A tryptophan on a short helix stood at the center of this site on the Stage 0 sporulation protein A homolog from Clostridia, with loops and several glutamates around it. The binder was a 91-residue minibinder. All structures were computed, and every effect described here rests on a model's assessment of the predicted interface, not on measurement.

Target sequence: MLNNKKILIVEDSRTIRLQIKIMLEHEGATVVEAGSEWGMLSKIEEFGIAVDLIIMDLVLHNEDGLKLIENLKMNPKYNNIPIIILTEKVALDSILEAKKLSIKCYLKKPVKKLELINRINSVLNISDIEA

Starting binder: SEEERIQGAINDFVDAIVTKGMPAEDATNDFLDALEGIGLTLEEQRPLNLRGLAAVFETRQANGLSEHDADRKVQEIYKVAKPVLAARAAR

Structure prediction before any mutation:
């Protein structure tokens, strides 16, 4: 039930990106993909694509996903976009840093479709009563 | 027109990197110098640097690189360009 939602996936693994994309599209979402910081910024800054949510891996090729989140939060243009962390890393330091950045949803890979969709609905305040 | 000069600077940036093999720092500085010479502010230059990187990405794909490999090559350029932009902002 993610109709009319545009979700950006930032993940360098094509296989993982495809798996998540299929889950989201099955629920009616439009998916925007990026494998890197520049790719993400190209979509939201250069092309001006407005997204409702970002799903962010913390382990990106030669990049720190938490630093990327920090930069997004410091930019008034993007600091209102909800972010879900979806990562293999569950180190306490990373979770605490995410909380300092006001990230409320930190998910461990692999994730089941139902769990991901429920968390997205919660973050976006989606309710079937509005239908 | 201003857009024609911007597009020319982008074409020169792509040529510098893809055809001439210019180091990314030098190509980025040359590109930003060209945009500054048009009269663009640093805030106007930031999205244009991303547009230039997208043009490199598209050119690399057209030349046969996979999306994955083109993305990684452009990310390497972006990592060099980011501190160049930051240094100019501090001036």
């Amino acid at each position: 039930m993610l109709n009319n939602k545009k979700i950006l996936i930032v993940e360098d693994s094509r296989t993982i990106r495809l798996q998540i994309k299929i889950m989201l599209e099955h629920e009616g979402a439009t998916v925007v993909e990026a494998g890197s910081e520049w790719g993400m910024l190209s979509k939201i800054e250069e092309f001006g694509i407005a997204v409702d949510l970002i799903i962010m891996d913390l382990v990106l090729h030669n990049e720190d996903g938490l630093k990327l989140i920090e930069n997004l939060k410091m930019n008034p243009k993007y600091n209102n976009i909800p972010i879900i962390i979806l990562t293999e890393k569950v180190a306490l330091d990373s979770i605490l840093e995410a909380k300092k950045l006001s990230i409320k949803c930190y998910l461990k890979k692999p994730v089941k479709k139902l769990e991901l969709i429920n968390r997205i609905n919660s973050v976006l305040n989606i309710s079937d009563i509005e239908a | 027109s201003e857009e024609e000069r911007i597009q020319g600077a982008i074409n020169d940036f792509v040529d510098a990197i893809v055809t001439k093999g210019m180091p990314a720092e030098d190509a980025t500085n040359d590109f930003l110098d060209a945009l500054e010479g048009i009269g663009l502010t640093l805030e106007e230059q930031r999205p244009l640097n991303l547009r230039g990187l997208a043009a490199v990405f598209e050119t690399r794909q057209a030349n046969g690189l996979s999306e994955h490999d083109a993305d990684r090559k452009v990310q390497e350029i972006y990592k060099v360009a980011k501190p160049v932009l930051a240094a100019r902002a501090a001036r």

In the starting model, binder Leu53 and Phe57 on helix 3 and Val74 and Tyr78 on helix 4 surrounded that tryptophan, the target's Trp38. Binder Asp71 and Gln75 made hydrogen bonds to it and its neighbors. Each candidate was made by swapping binder residues in the best design so far, called the reference, and was compared with it.

Swapping phenylalanine 57 to aspartate and arginine 72 to phenylalanine was computed to be strongly unfavorable. The model could no longer place the binder reliably. Phe57 had lain against the target's Trp38, where a carboxylate is a poor substitute for a ring, and Arg72 had made a hydrogen bond to the target's His61 that phenylalanine cannot form. Either loss may have mattered.

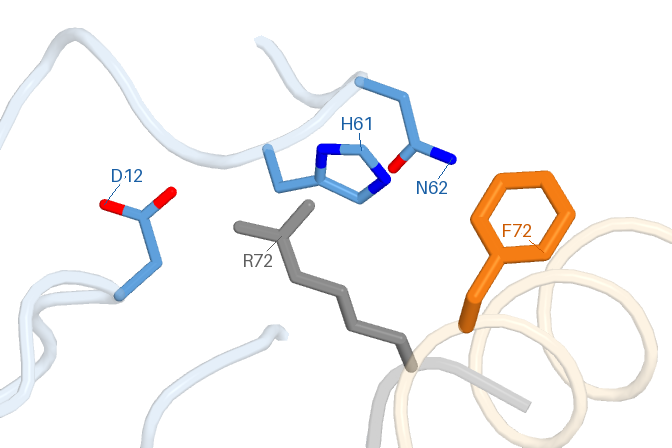
Arginine 72 to phenylalanine, overlaid on the reference pose near target Asp12, His61 and Asn62, with the old side chain gray, the new one orange and target residues blue. Here and below, any dashes link polar atoms that lie close in one sampled model; the text goes by what most predictions agree on, which may be fewer bonds.

With aspartate 71 to glutamine, glutamine 75 to arginine, tyrosine 78 to glycine and lysine 82 to histidine, predicted affinity was far lower. No dependable pose emerged. The original residues had hydrogen-bonded to the target's Ser36, Glu37, Trp38 and Glu63, and Lys82 had formed a salt bridge with Glu37. Glycine also removed a ring that covered target Trp38 and Leu41, though no single swap could be blamed.

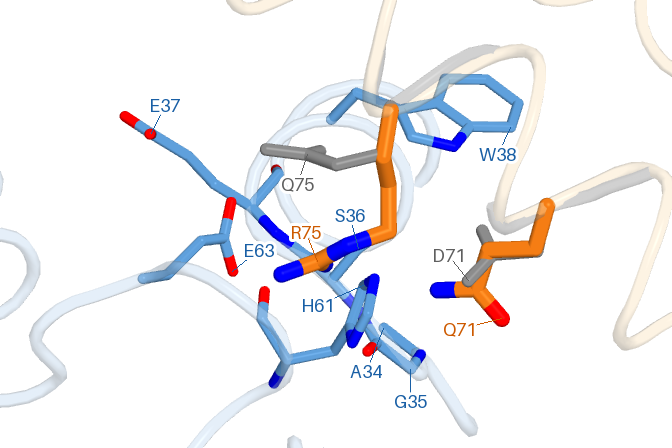
Glutamine 75 to arginine and aspartate 71 to glutamine, overlaid on the reference pose by target Ser36, Trp38 and Glu63.

A candidate combining aspartate 71 to leucine with valine 74 to tryptophan was computed to be highly unfavorable. Its placement was uncertain. Leucine could not reproduce the aspartate's hydrogen bonds to target Ser36 and Trp38, and a bulky indole may have crowded the spot where valine met Trp38.

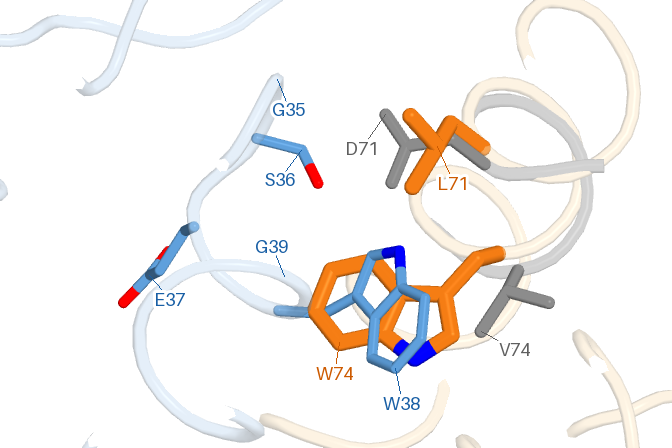
Aspartate 71 to leucine and valine 74 to tryptophan, overlaid on the reference pose beside target Ser36 and Trp38.

Valine 74 to isoleucine, on its own, lowered predicted affinity sharply. One added methylene group left the model without a convincing complex. Valine had rested directly on the target's Trp38, and the results with both larger residues suggested little spare room there.

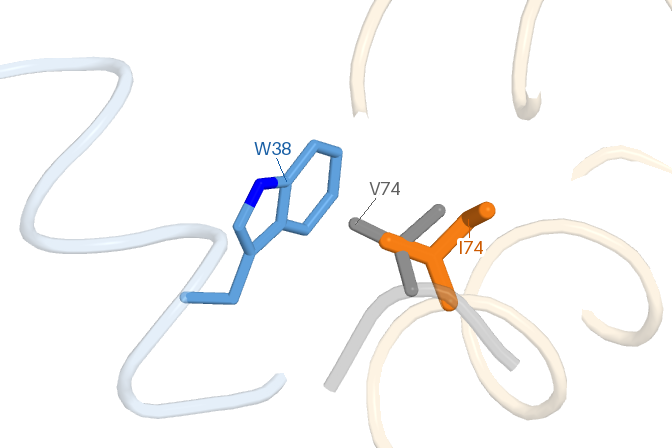
Valine 74 to isoleucine next to target Trp38.

Predicted affinity also fell a long way with arginine 51 to tyrosine. The arginine had lain along the target's Glu46, whereas the tyrosine candidate found no settled position. Positive charge plausibly suited this acidic stretch better than a neutral aromatic ring.

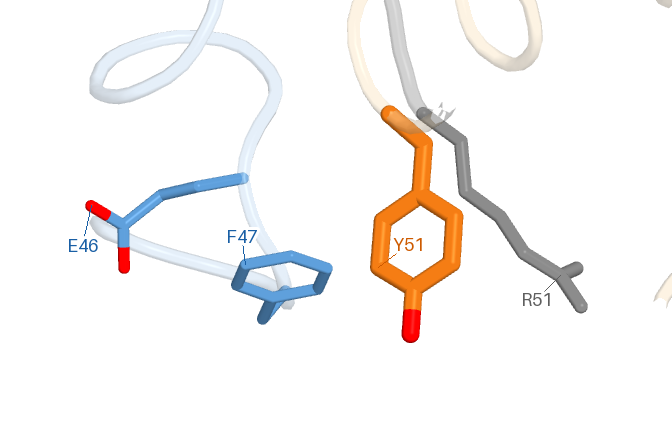
Arginine 51 to tyrosine near target Glu46 and Phe47.

The pairing of leucine 53 to glutamate and lysine 82 to glutamine was computed to be unfavorable. Glu53 still touched the target's Trp38, but brought charge to a hydrophobic contact, and Gln82 gave up the salt bridge to target Glu37. Binder Asp71 also lost its hydrogen bonds to Trp38, and Arg51 its contact with target Glu46.

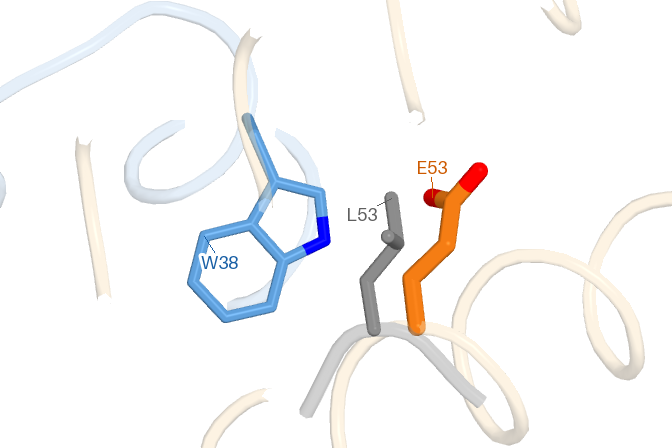
Leucine 53 to glutamate beside target Trp38.

Swapping aspartate 71 to glutamate and glutamine 75 to asparagine raised predicted affinity greatly, and this candidate became the reference. Glu71 kept a hydrogen bond to the target's Ser36 and, in place of those to Trp38, bonded to the backbone of Gly35 and Ser36, probably thanks to its longer reach. The shorter Asn75 preserved hydrogen bonds to the Trp38 backbone and target Glu63. Binder His68 now touched target Arg14, while Arg72 lost its hydrogen bond to His61 but paired with target Asp12.

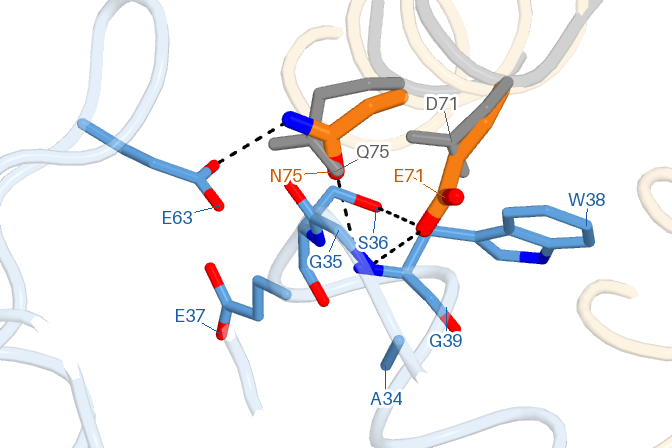
Glutamine 75 to asparagine and aspartate 71 to glutamate with target Gly35, Ser36, Trp38 and Glu63.

For lysine 79 to alanine, predicted affinity was much lower. Lysine had hydrogen-bonded to the backbone of the target's Asn62, while alanine made no lasting contact, and the salt bridge from binder Arg72 to target Asp12 disappeared too. A polar side chain reaching this loop seemed to steady the edge of the interface.

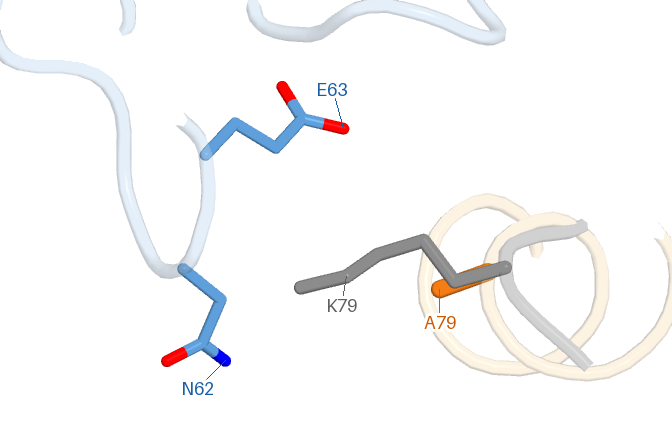
Lysine 79 to alanine near target Asn62 and Glu63.

Arginine 5 to leucine, leucine 53 to phenylalanine, alanine 54 to lysine and histidine 68 to arginine were together computed to be very unfavorable. Position 5 stayed clear of the target, Phe53 still met target Trp38, and Lys54 only grazed it. Arg68 exchanged the contact with target Arg14 for a salt bridge and backbone hydrogen bond to Asp12. These contacts did not explain the drop.

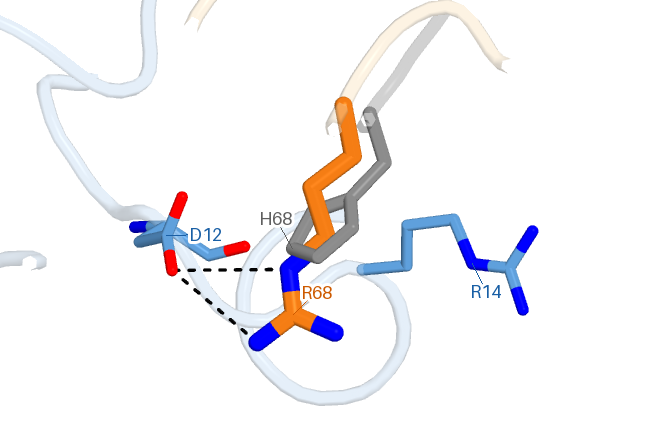
Histidine 68 to arginine with target Asp12 and Arg14.

The candidate carrying histidine 68 to aspartate, glutamate 71 to serine, arginine 72 to alanine and glutamate 76 to arginine had far lower predicted affinity. Asp68 gained salt bridges to the target's Arg14 and Arg17. However, Ser71 lost the hydrogen bonds to target Gly35 and Ser36, Ala72 lost touch with Asp12 and His61, and Arg76 made no steady contact. The new ion pairs apparently could not compensate.

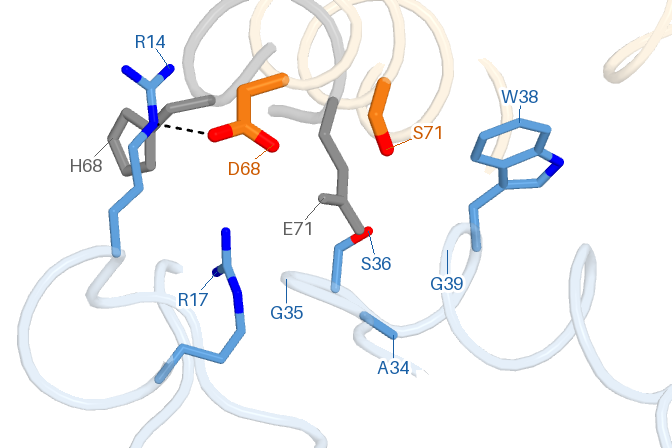
Glutamate 71 to serine and histidine 68 to aspartate with target Arg14, Arg17, Gly35 and Ser36.

Swapping leucine 53 to arginine, glutamate 67 to arginine, asparagine 75 to alanine and glutamate 76 to valine was computed to be strongly unfavorable. The binding mode became unclear. Positions 67 and 76 had contributed little contact, so likelier causes were the charge placed beside target Trp38 and the removal of Asn75's hydrogen bonds to Trp38 and Glu63.

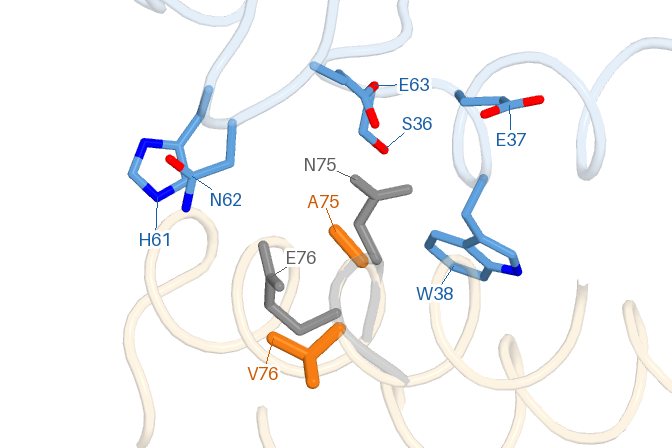
Asparagine 75 to alanine and glutamate 76 to valine, overlaid on the reference pose near target Trp38, His61 and Glu63.

Predicted affinity dropped steeply with proline 47 to glycine, phenylalanine 57 to isoleucine, glutamate 71 to arginine and arginine 72 to lysine. The model offered no trustworthy arrangement. Among other changes, an aromatic partner of target Trp38 was gone, and arginine, a hydrogen-bond donor, was unlikely to replace the glutamate as an acceptor at target Gly35 and Ser36.

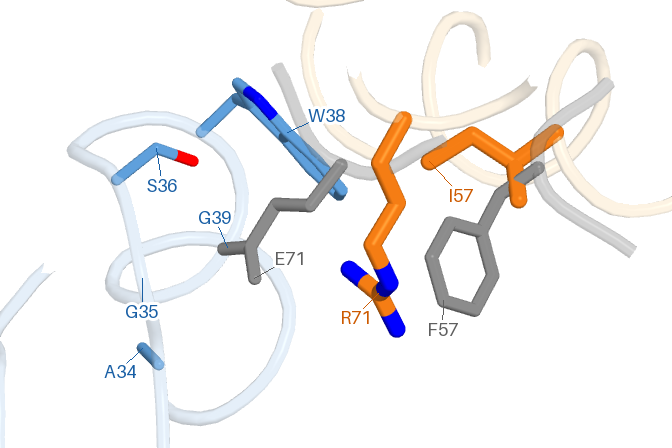
Glutamate 71 to arginine and phenylalanine 57 to isoleucine by target Gly35, Ser36 and Trp38.

Returning glutamate 71 to aspartate, with Asn75 retained, gave much lower predicted affinity. Aspartate still hydrogen-bonded to the target's Ser36 but missed the backbone there and at Gly35. Binder His68 and Arg72 lost their contacts with target Arg14 and Asp12, although binder Glu67 paired with Arg17. Since the charge was unchanged, this single swap pointed to the glutamate's length as important.

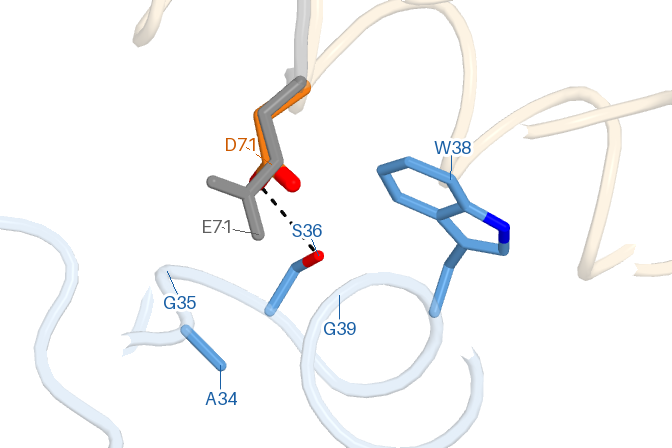
Glutamate 71 to aspartate with target Gly35, Ser36 and Trp38.

Glutamate 67 to lysine together with glutamate 71 to asparagine was computed to be highly unfavorable. No pose was well supported. Asparagine lacked both the reach and the charge of Glu71, and Lys67 may have been repelled by the target's Arg14, although the two effects were not separated.

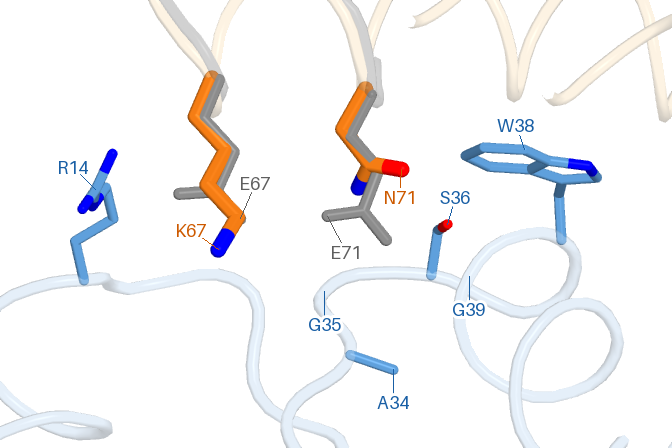
Glutamate 71 to asparagine and glutamate 67 to lysine, overlaid on the reference pose near target Arg14, Gly35 and Ser36.

With threonine 41 to serine, glycine 52 to alanine, alanine 54 to glycine and lysine 79 to histidine, predicted affinity was higher, and all four swaps passed into the reference. Binder positions 41 and 52 made no steady contact, and position 54 still only brushed target Trp38. His79 hydrogen-bonded to target Glu63 instead of the Asn62 backbone, keeping a polar link to that loop. This was the visible change, but the other swaps may have shared in the gain.

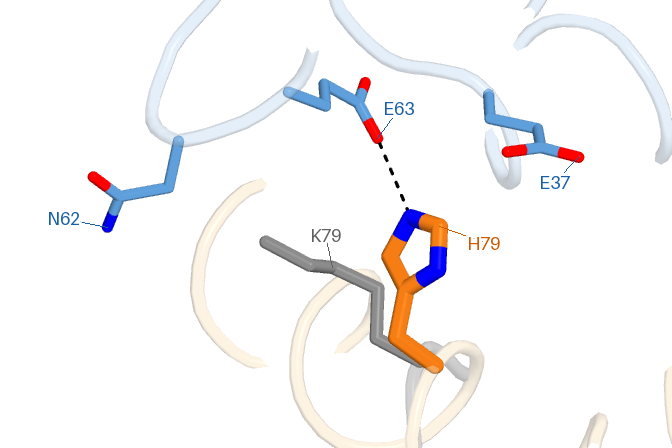
Lysine 79 to histidine with target Glu37, Asn62 and Glu63.

Proline 47 to leucine was computed to be favorable and was carried forward. The proline had made no steady contact in the reference, whereas leucine lay against the target's Glu45. Binder Leu50 shifted from Glu45 to target Glu46 and gained a backbone hydrogen bond with Trp38. The added packing perhaps seated helix 3 better, even though binder Glu43 came close to the like-charged Glu45 and His68 lost a hydrogen bond to the target's Asp12 backbone.

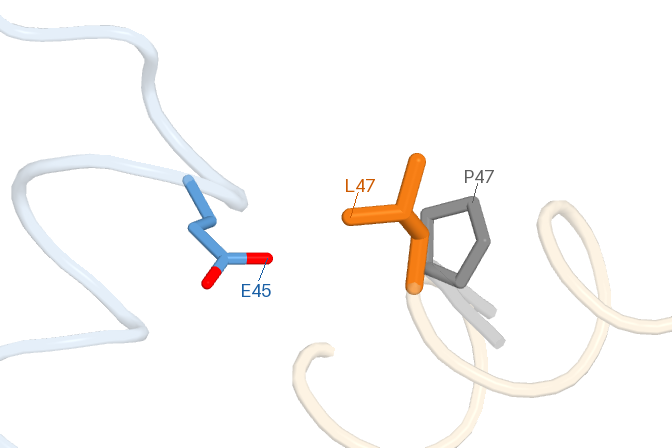
Proline 47 to leucine beside target Glu45.

Swapping leucine 47 to isoleucine, glycine 54 to glutamine, histidine 68 to arginine and histidine 79 to lysine left predicted affinity far lower. Ile47 still touched target Glu45, Gln54 pressed against target Trp38 and Phe47, and Arg68 left target Arg14 to pair with Asp12. Lys79 made no lasting contact, and binder Leu50 lost its backbone hydrogen bond with Trp38. Crowding at position 54 or the lost bonds could have been responsible.

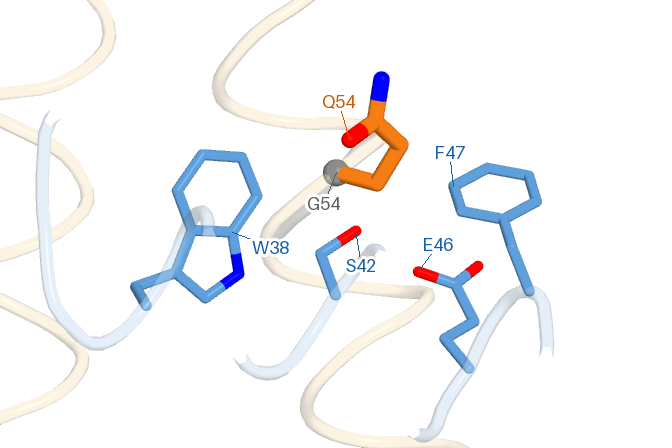
Glycine 54 to glutamine with target Trp38, Ser42, Glu46 and Phe47.

The best design overall was the leucine 47 candidate, which also carried Ser41, Ala52, Gly54, Glu71, Asn75 and His79. Its interface was modelled with confidence, and its predicted affinity was far higher than that of the start.

Final binder: SEEERIQGAINDFVDAIVTKGMPAEDATNDFLDALEGIGLSLEEQRLLNLRALGAVFETRQANGLSEHDAERKVNEIYHVAKPVLAARAAR

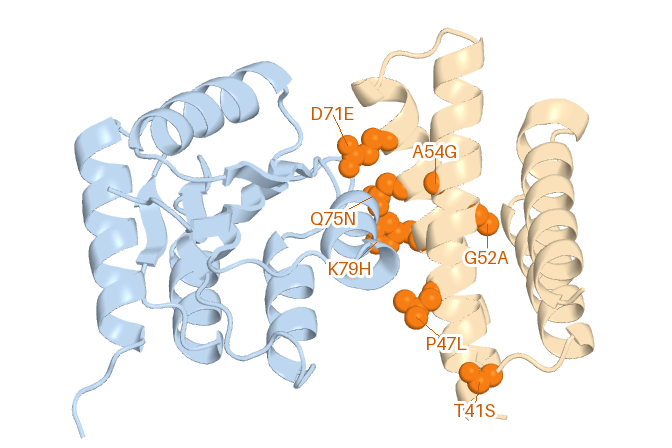
The whole final complex, with the target pale blue, the binder pale orange and side chains differing from the start as orange spheres.

The predictions favored a snug hydrophobic surround for the target's Trp38, built from binder Leu53, Phe57, Val74 and Tyr78. Beside it, they favored a glutamate at binder position 71, long enough to reach the backbone of target Gly35 and Ser36, and an amide at 75 bonding to Trp38 and Glu63. At the rim, the preferred design used a polar residue at 79 for the target's Asn62–Glu63 loop, leucines at 47 and 50 along target Leu41, Glu45 and Glu46, and positive side chains at 46, 51, 72 and 82 for target Glu45, Glu46, Asp12 and Glu37, respectively.

The clearest things to avoid, from single swaps, were enlarging Val74, shortening Glu71, making position 51 a tyrosine and trimming position 79 to alanine. Combined swaps also argued, less firmly, against charge at 53 or 57, bulk at 54 and arginine at 68.